Client: My target is a type II toxin-antitoxin system HigB family toxin from Rhodospirillales, with this sequence: MRIIARKVLVDFWSRHPETEKPLKAWFDRTRKAHWQSPQDVLDVFGTAKIINAERIRFKIHGNDYRLIVAFRFDVQIAWIKFVGTHAQYDKIDAKTVDKF

The starting binder is a nanobody, numbered sequentially along its chain: QVQLVESGGGLVQAGGSLRLSCAVSGRTSSTYQNGWFRQAPGKEREFVAGIYVRNGIPYVADSAKGRFTISRDNAKNSVYLQMDSLKPEDTALYYCAAYVPTPYRGLGGPPSHYYWGQGTQVTVSS

The predicted pose of the binder on its target:
Amino acid sequence: MRIIARKVLVDFWSRHPETEKPLKAWFDRTRKAHWQSPQDVLDVFGTAKIINAERIRFKIHGNDYRLIVAFRFDVQIAWIKFVGTHAQYDKIDAKTVDKF
Amino acid sequence: QVQLVESGGGLVQAGGSLRLSCAVSGRTSSTYQNGWFRQAPGKEREFVAGIYVRNGIPYVADSAKGRFTISRDNAKNSVYLQMDSLKPEDTALYYCAAYVPTPYRGLGGPPSHYYWGQGTQVTVSS
Repeated sequence: MRIIARKVLVDFWSRHPETEKPLKAWFDRTRKAHWQSPQDVLDVFGTAKIINAERIRFKIHGNDYRLIVAFRFDVQIAWIKFVGTHAQYDKIDAKTVDKF
Repeated sequence: QVQLVESGGGLVQAGGSLRLSCAVSGRTSSTYQNGWFRQAPGKEREFVAGIYVRNGIPYVADSAKGRFTISRDNAKNSVYLQMDSLKPEDTALYYCAAYVPTPYRGLGGPPSHYYWGQGTQVTVSS
């Protein structure tokens, strides 16, 4: 899938070095994937949570960080909408956040 | 201009089953997915199950996996949620939804555009 944008993840792990390896792993897996539905995503990322028709929340570095991504499987695009600490995630609306 | 009317809610004992129905009308040709969401008192509305209109591929939230089944009858323009092995924590107002995506623009993701029914109450007693 095409991911918009890798720079968001690079900037985040420059401030949170412990997230570099798991975010790179997420990015590489997602970039190579041809998922057709949210279930295909959950089959790879078993701790992920479906938010709505487009958005899935991922856990990064255990429970310490959250990643929200909007998917359009029909056009094979993923938009990164949020990456942050668990505490930052508790302060945003996962259905509507649009930081990037 | 999509209208959705839910039915089939009610009171059921734990371990029981209910089948929710949703009649979908109006301009349904642009609907990409249908889904079910629920909202318990004092909680945010949460995703339960979804189904793609074109290919009928269903998907479910982790809390519903193995217990709930979403289906669609294209001839009747109806969406169903079969709920089995109900638990008290399934008690909520259940909403049928139609997801109509906006066109892709290339700058940022498309905004979600949902049409909602008024909901049907499901109450599961212990």

Where does it sit?

Consultant: The site spans the target's helical Pro38 and Gln39, loop residues Ile50 to Glu54, and the strand and loop around Arg72 to Asp74, with Trp79 nearby. All three nanobody CDRs contribute, as does its framework. Every structure and binding effect here is computed, not measured.

Client: Take the starting binder as the parent sequence. Would swapping it for the Ser112Arg design improve our hit?

Consultant: No, the prediction is a setback. Ser112, in CDR3, hydrogen-bonds to the target's Glu54. Arginine might seem a natural partner for that acid, but this design cannot be placed reliably on the target. Perhaps the long side chain has too little room.

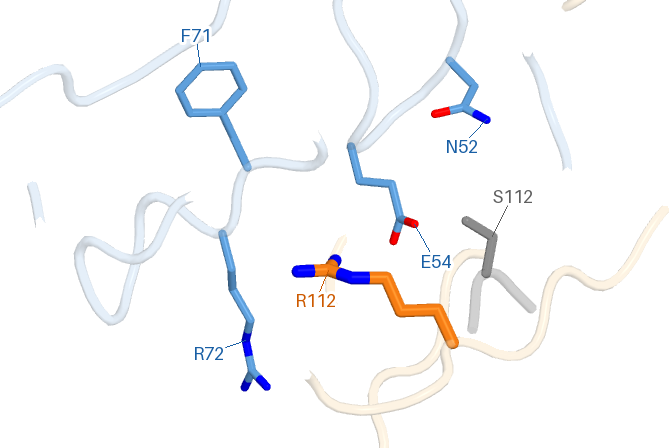
Ser112Arg near the target's Asn52, Glu54, Phe71 and Arg72, with the old side chain gray, the new one orange and target residues blue. Dashes in these pictures mark polar contacts in a single prediction; the description keeps to bonds found in a majority of the models.

Client: Is Tyr114Arg likely to gain or lose affinity?

Consultant: Likely to lose it. The binder's Tyr114, also in CDR3, rests against the target's Ala53 and hydrogen-bonds to its backbone. With arginine the binding position becomes uncertain. A flexible, charged chain is probably a poor replacement for a rigid ring.

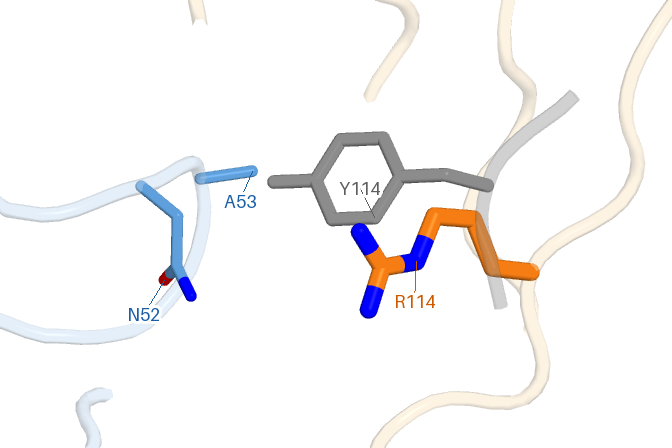
Tyr114Arg with the target's Asn52 and Ala53.

Client: With Tyr114Phe, would the binder hold on more firmly?

Consultant: No, less firmly, by the prediction. Phenylalanine keeps the ring and removes only the hydroxyl, yet no dependable complex emerges. That suggests the hydroxyl's bond to the target's Ala53 backbone matters.

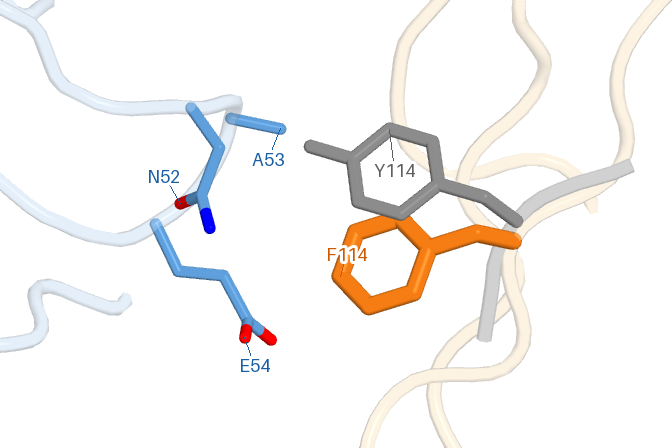
Tyr114Phe beside target residues Asn52, Ala53 and Glu54.

Client: I'm tempted to drop Pro110Lys. Would I miss a better binder?

Consultant: No, it is predicted to bind about the same. Pro110 in CDR3 touches the target's Arg72 and Trp79, whereas lysine finds no lasting partner. The binder shifts, and its Ser112 loses the bond to Glu54. The contacts don't explain why those losses cost so little.

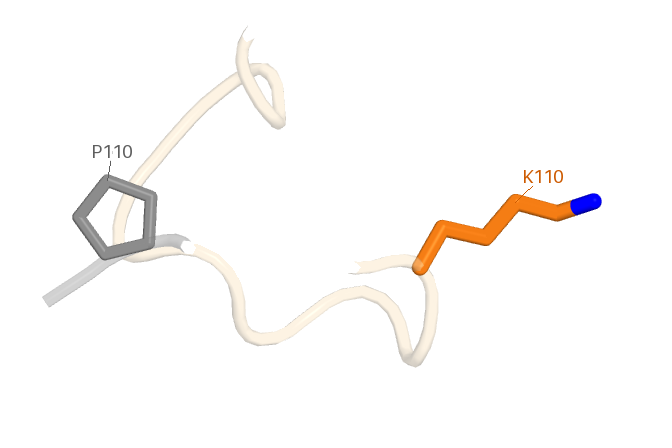
Pro110Lys, with the old binder laid onto the new pose and no target residue close enough to draw.

Client: Would Tyr114Leu improve on the parent sequence?

Consultant: No, it is a computed setback, with no trustworthy binding arrangement. Leucine is hydrophobic enough to sit against the target's Ala53, but its side chain cannot make tyrosine's hydrogen bond.

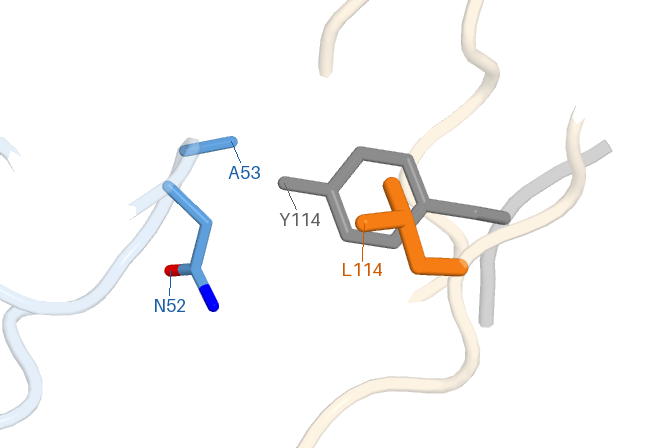
Tyr114Leu next to the target's Asn52 and Ala53.

Client: How do you assess Tyr104Leu for affinity?

Consultant: It is likely to gain. Tyr104 in CDR3 lies against the target's Ile77 and Trp79, while leucine meets Val75 and Trp79. The binder's Leu107 also gains contact with Arg2 and a backbone hydrogen bond to Trp79. A smaller, nonpolar side chain may let the loop settle better on this hydrophobic patch. This design becomes the parent sequence.

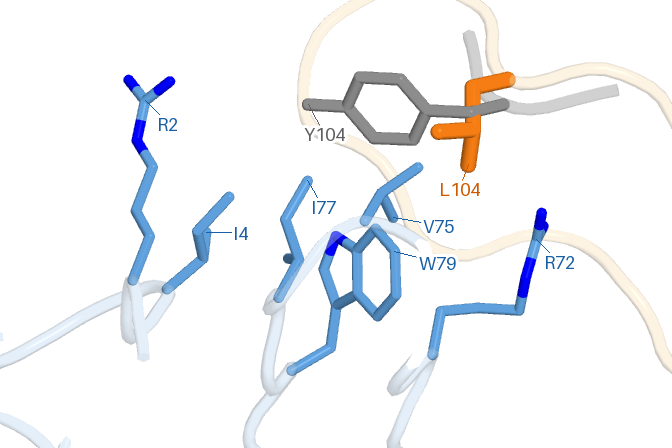
Tyr104Leu among target residues Arg2, Ile4, Arg72, Val75, Ile77 and Trp79.

Client: Would adding Tyr114Met tighten the hold?

Consultant: No, the predicted hold is far weaker. In this parent sequence, Tyr114 touches the target's Asn52 as well as Ala53 and keeps its bond to the Ala53 backbone. Methionine offers neither ring nor hydroxyl, and the binder's placement becomes unreliable.

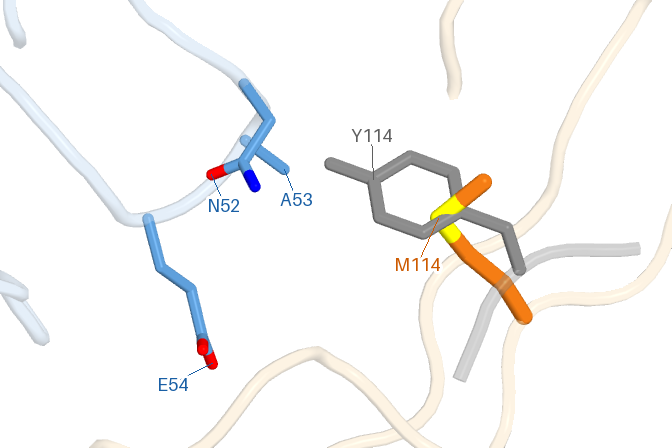
Tyr114Met with the target's Asn52, Ala53 and Glu54.

Client: If I leave out Tyr114Ile, am I passing up a better binder?

Consultant: No, leave it out; modelled binding declines. Again the complex is too uncertain to read new contacts from. Short, branched isoleucine presumably cannot reproduce tyrosine's reach or its bond to the target's Ala53.

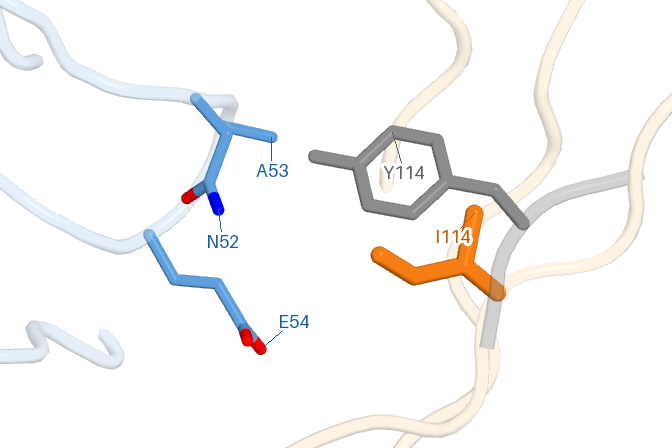
Tyr114Ile alongside target residues Asn52, Ala53 and Glu54.

Client: Would switching to Tyr59Trp be an improvement?

Consultant: No, a large setback is predicted. Tyr59 in CDR2 lies against the target's Pro38 and Ile50. Tryptophan offers more hydrophobic surface, but the design has no convincing docked position. The larger ring system may crowd this spot.

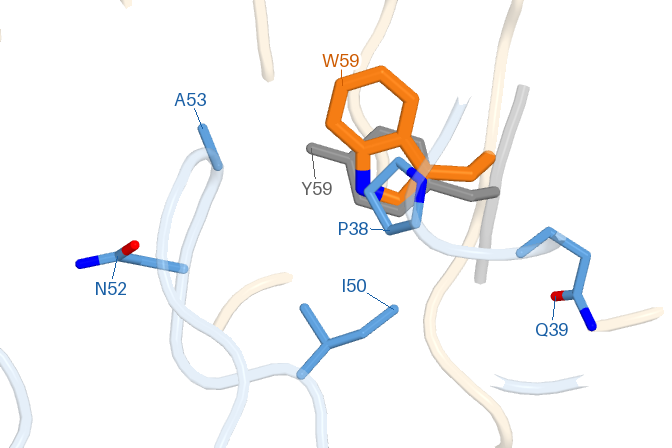
Tyr59Trp near the target's Pro38, Gln39, Ile50, Asn52 and Ala53.

Client: Does Arg54Ser stand to gain or lose affinity?

Consultant: Likely neither; affinity probably holds. Arg54 in CDR2 only grazes the target's Asp74, and serine makes no consistent contact. The binder's Leu107 also loses touch with Arg2. Opposite charges that hardly meet apparently contribute little, and the parent sequence keeps its arginine.

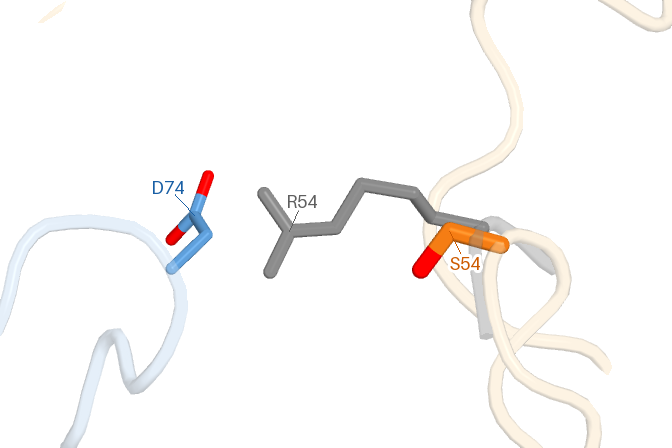
Arg54Ser with the target's Asp74.

Client: Would Tyr59Ser give a firmer grip?

Consultant: Yes, a far firmer one in the prediction. Serine keeps contact with the target's Pro38 and gives up Ile50. Elsewhere, the binder's Arg54 gains a hydrogen bond to Gln36, Asn55 gains one to the Gln36 backbone, and Tyr32 trades its bond to Asp74 for one to the Phe73 backbone. The binder's Gln33 loses its bond to the Ala53 backbone, and Leu107 leaves Arg2.

Given the tryptophan result, I infer that less bulk at 59 lets CDR2 fit the target better. The parent sequence is now Tyr59Ser/Tyr104Leu.

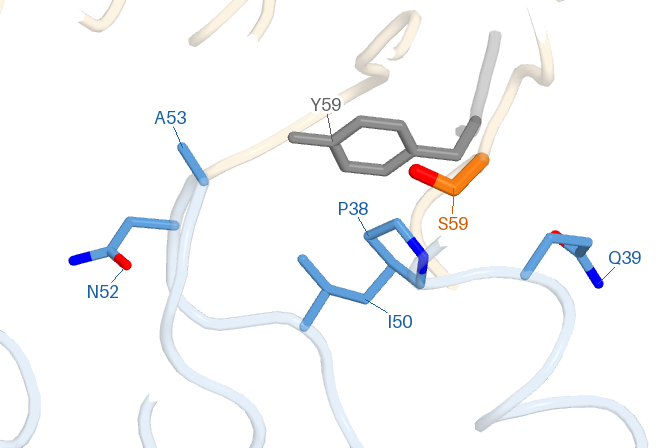
Tyr59Ser beside target residues Pro38, Gln39, Ile50, Asn52 and Ala53.

Client: Would dropping Leu104Ile from the panel cost me a better binder?

Consultant: No, expect about the same binding. The binder's Leu104 now touches the target's Arg72 and Val75, and isoleucine touches the same residues. The spot seems to accept either branching pattern, so leucine stays.

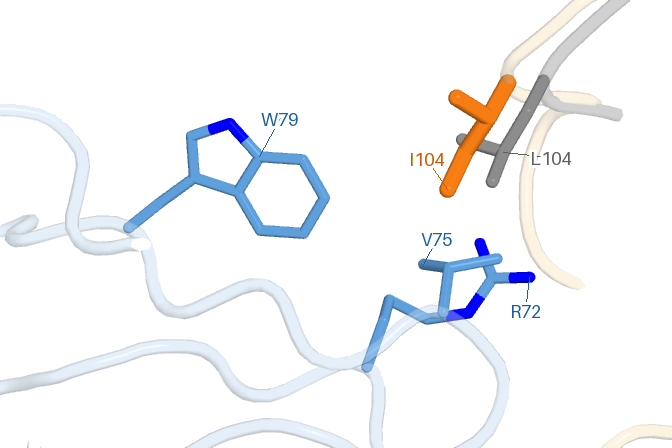
Leu104Ile with the target's Arg72, Val75 and Trp79.

Client: Would replacing the parent sequence with its Tyr32Val variant help?

Consultant: No, that is a large predicted setback. Tyr32 in CDR1 nestles against the target's Ala53, Arg72 and Asp74 while bonding to the Phe73 backbone. Valine, probably too short, keeps no steady contact. The binder shifts, and its Arg54 and Asn55 lose their bonds to Gln36. New contacts with the target's Ser37, Gln39 and Arg72 evidently don't compensate.

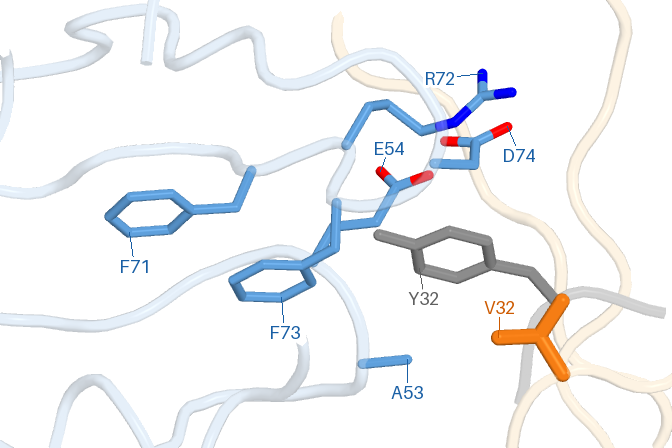
Tyr32Val near the target's Ala53, Glu54 and Phe71 to Asp74.

Client: Which way is affinity likely to move with Tyr32Asn?

Consultant: Likely far down. Asparagine can form hydrogen bonds but finds no stable partner here, and the binder's Arg54 loses the target's Gln36 and Asp74. The binder's Gln33 and Thr102 gain bonds to Ala53 and Arg72, without rescuing it. Polarity without reach appears insufficient.

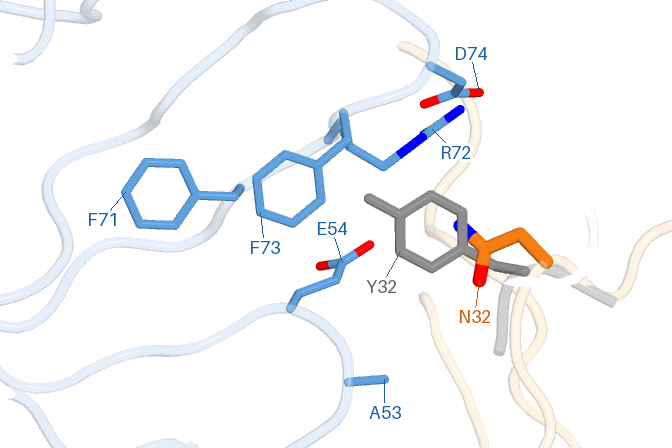
Tyr32Asn with target residues Ala53, Glu54 and Phe71 to Asp74.

Client: Would the binder cling more tightly with Tyr99Asn?

Consultant: No, much less tightly, as modelled. Tyr99 in CDR3 covers the target's Ala53 and Glu54 and hydrogen-bonds to Glu54. Asparagine leaves the binding geometry unresolved. It probably lacks both the surface and the length, though a single substitution cannot separate the two.

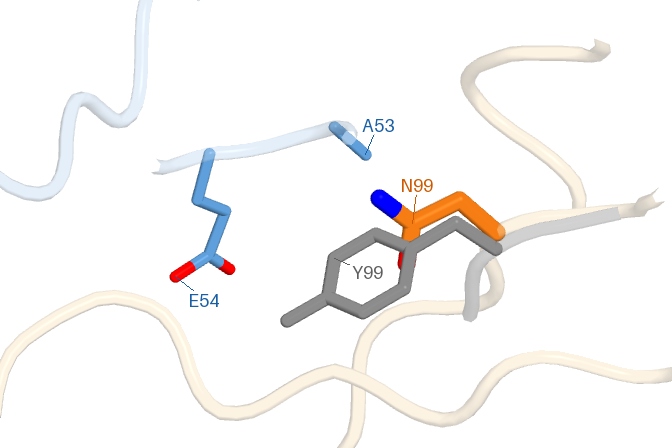
Tyr99Asn laid onto the earlier design's pose, with the target's Ala53 and Glu54.

Client: Suppose I skip Tyr32Leu. Do I miss a better binder?

Consultant: No, skip it; predicted binding falls sharply. Leucine still touches the target's Asp74 but loses Ala53, Arg72 and the bond to Phe73. The binder's bonds to Gln36 disappear too, and gains at the target's Ile4, Gln39 and Arg72 fall short. Hydrophobic bulk alone seems inadequate.

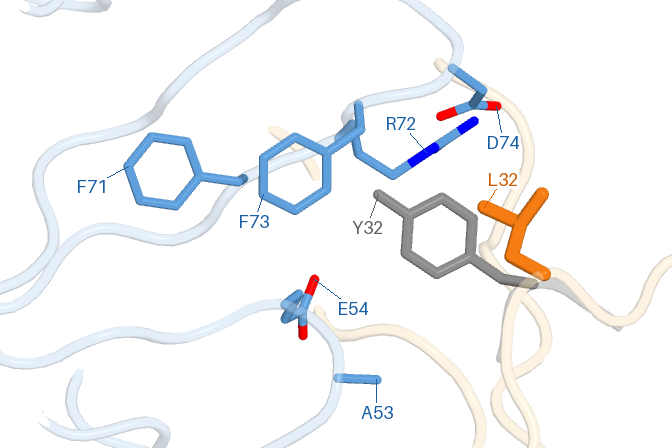
Tyr32Leu beside the target's Ala53, Glu54 and Phe71 to Asp74.

Client: Would the Tyr32Phe design be a step up?

Consultant: No, the computation shows a big step down. Despite its ring, phenylalanine retains only the target's Asp74. CDR2 rearranges its contacts, gaining some at Ser37 and Gln39 while losing Phe73, Asp74 and the bond to the Gln36 backbone. Since only the hydroxyl is removed, its bond to the Phe73 backbone probably anchors this region.

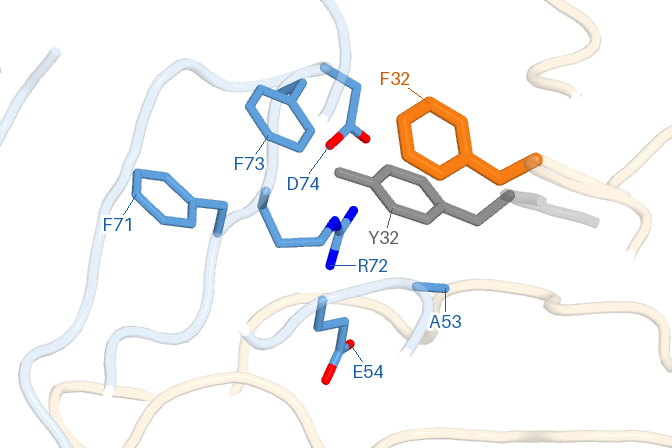
Tyr32Phe among target residues Ala53, Glu54 and Phe71 to Asp74.

Client: Should I expect a gain or a loss of affinity from Tyr114Ala?

Consultant: Expect a large loss. The binder's Tyr114 currently touches the target's Asn52 and still bonds to the Ala53 backbone. Alanine removes ring and hydroxyl together, and no credible complex results, consistent with the other substitutions here.

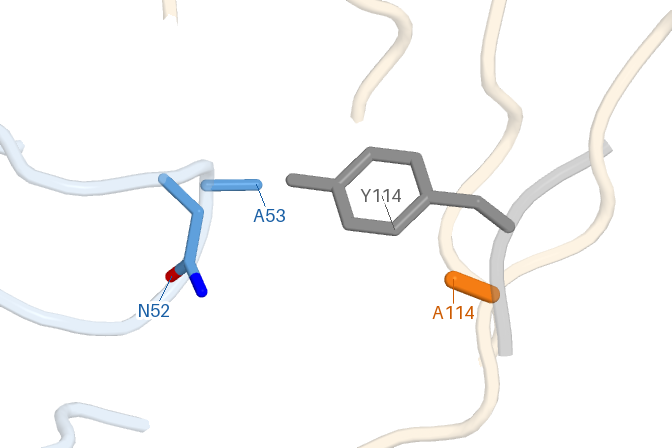
Tyr114Ala with the target's Asn52 and Ala53.

Client: Would Tyr52Leu hold the target more firmly?

Consultant: Yes, the predicted hold is firmer. Tyr52 in CDR2 touches the target's Phe73 in the parent sequence, whereas leucine sits against Ser37. The smaller side chain may fit more comfortably, although that exchange of contacts doesn't fully explain the gain. This substitution is carried forward.

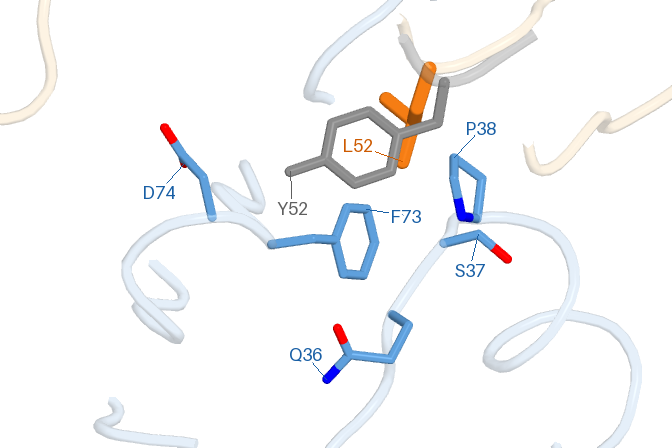
Tyr52Leu near target residues Gln36, Ser37, Pro38, Phe73 and Asp74.

Client: Which design is best overall?

Consultant: Tyr52Leu/Tyr59Ser/Tyr104Leu, which is predicted to bind far better than the starting nanobody and has a confidently modelled interface. Its sequence is: QVQLVESGGGLVQAGGSLRLSCAVSGRTSSTYQNGWFRQAPGKEREFVAGILVRNGIPSVADSAKGRFTISRDNAKNSVYLQMDSLKPEDTALYYCAAYVPTPLRGLGGPPSHYYWGQGTQVTVSS

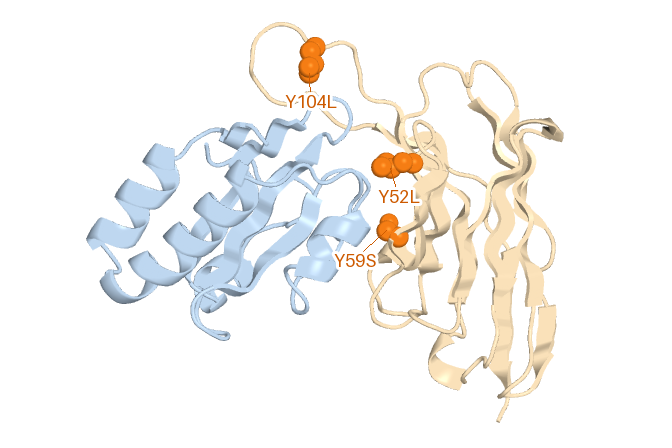
The whole final complex, with the target pale blue, the binder pale orange and side chains that differ from the start as orange spheres.

Client: So what does this target want from a binder?

Consultant: The predictions favor keeping the binder's tyrosines at 32, 99 and 114, which combine surface contact with hydrogen bonds to the target's Phe73 backbone, Glu54 and Ala53 backbone, respectively. At 32 and 114, even phenylalanine falls short.

At other positions they favor something smaller than tyrosine: serine at 59 beside the target's Pro38 and Gln39, leucine at 52 beside Ser37, and leucine or isoleucine at 104, although 104 is not among the final model's steady contacts. Serine at 59 comes with bonds from the binder's Arg54 and Asn55 to Gln36. Framework residues Phe37, Phe47 and Glu44 meet the target's Asn52, Ile50 and Lys95, but their importance is untested.

The predictions argue against tryptophan at 59, arginine at 112, and giving up an anchoring tyrosine for a side chain that supplies only its bulk or only its polarity.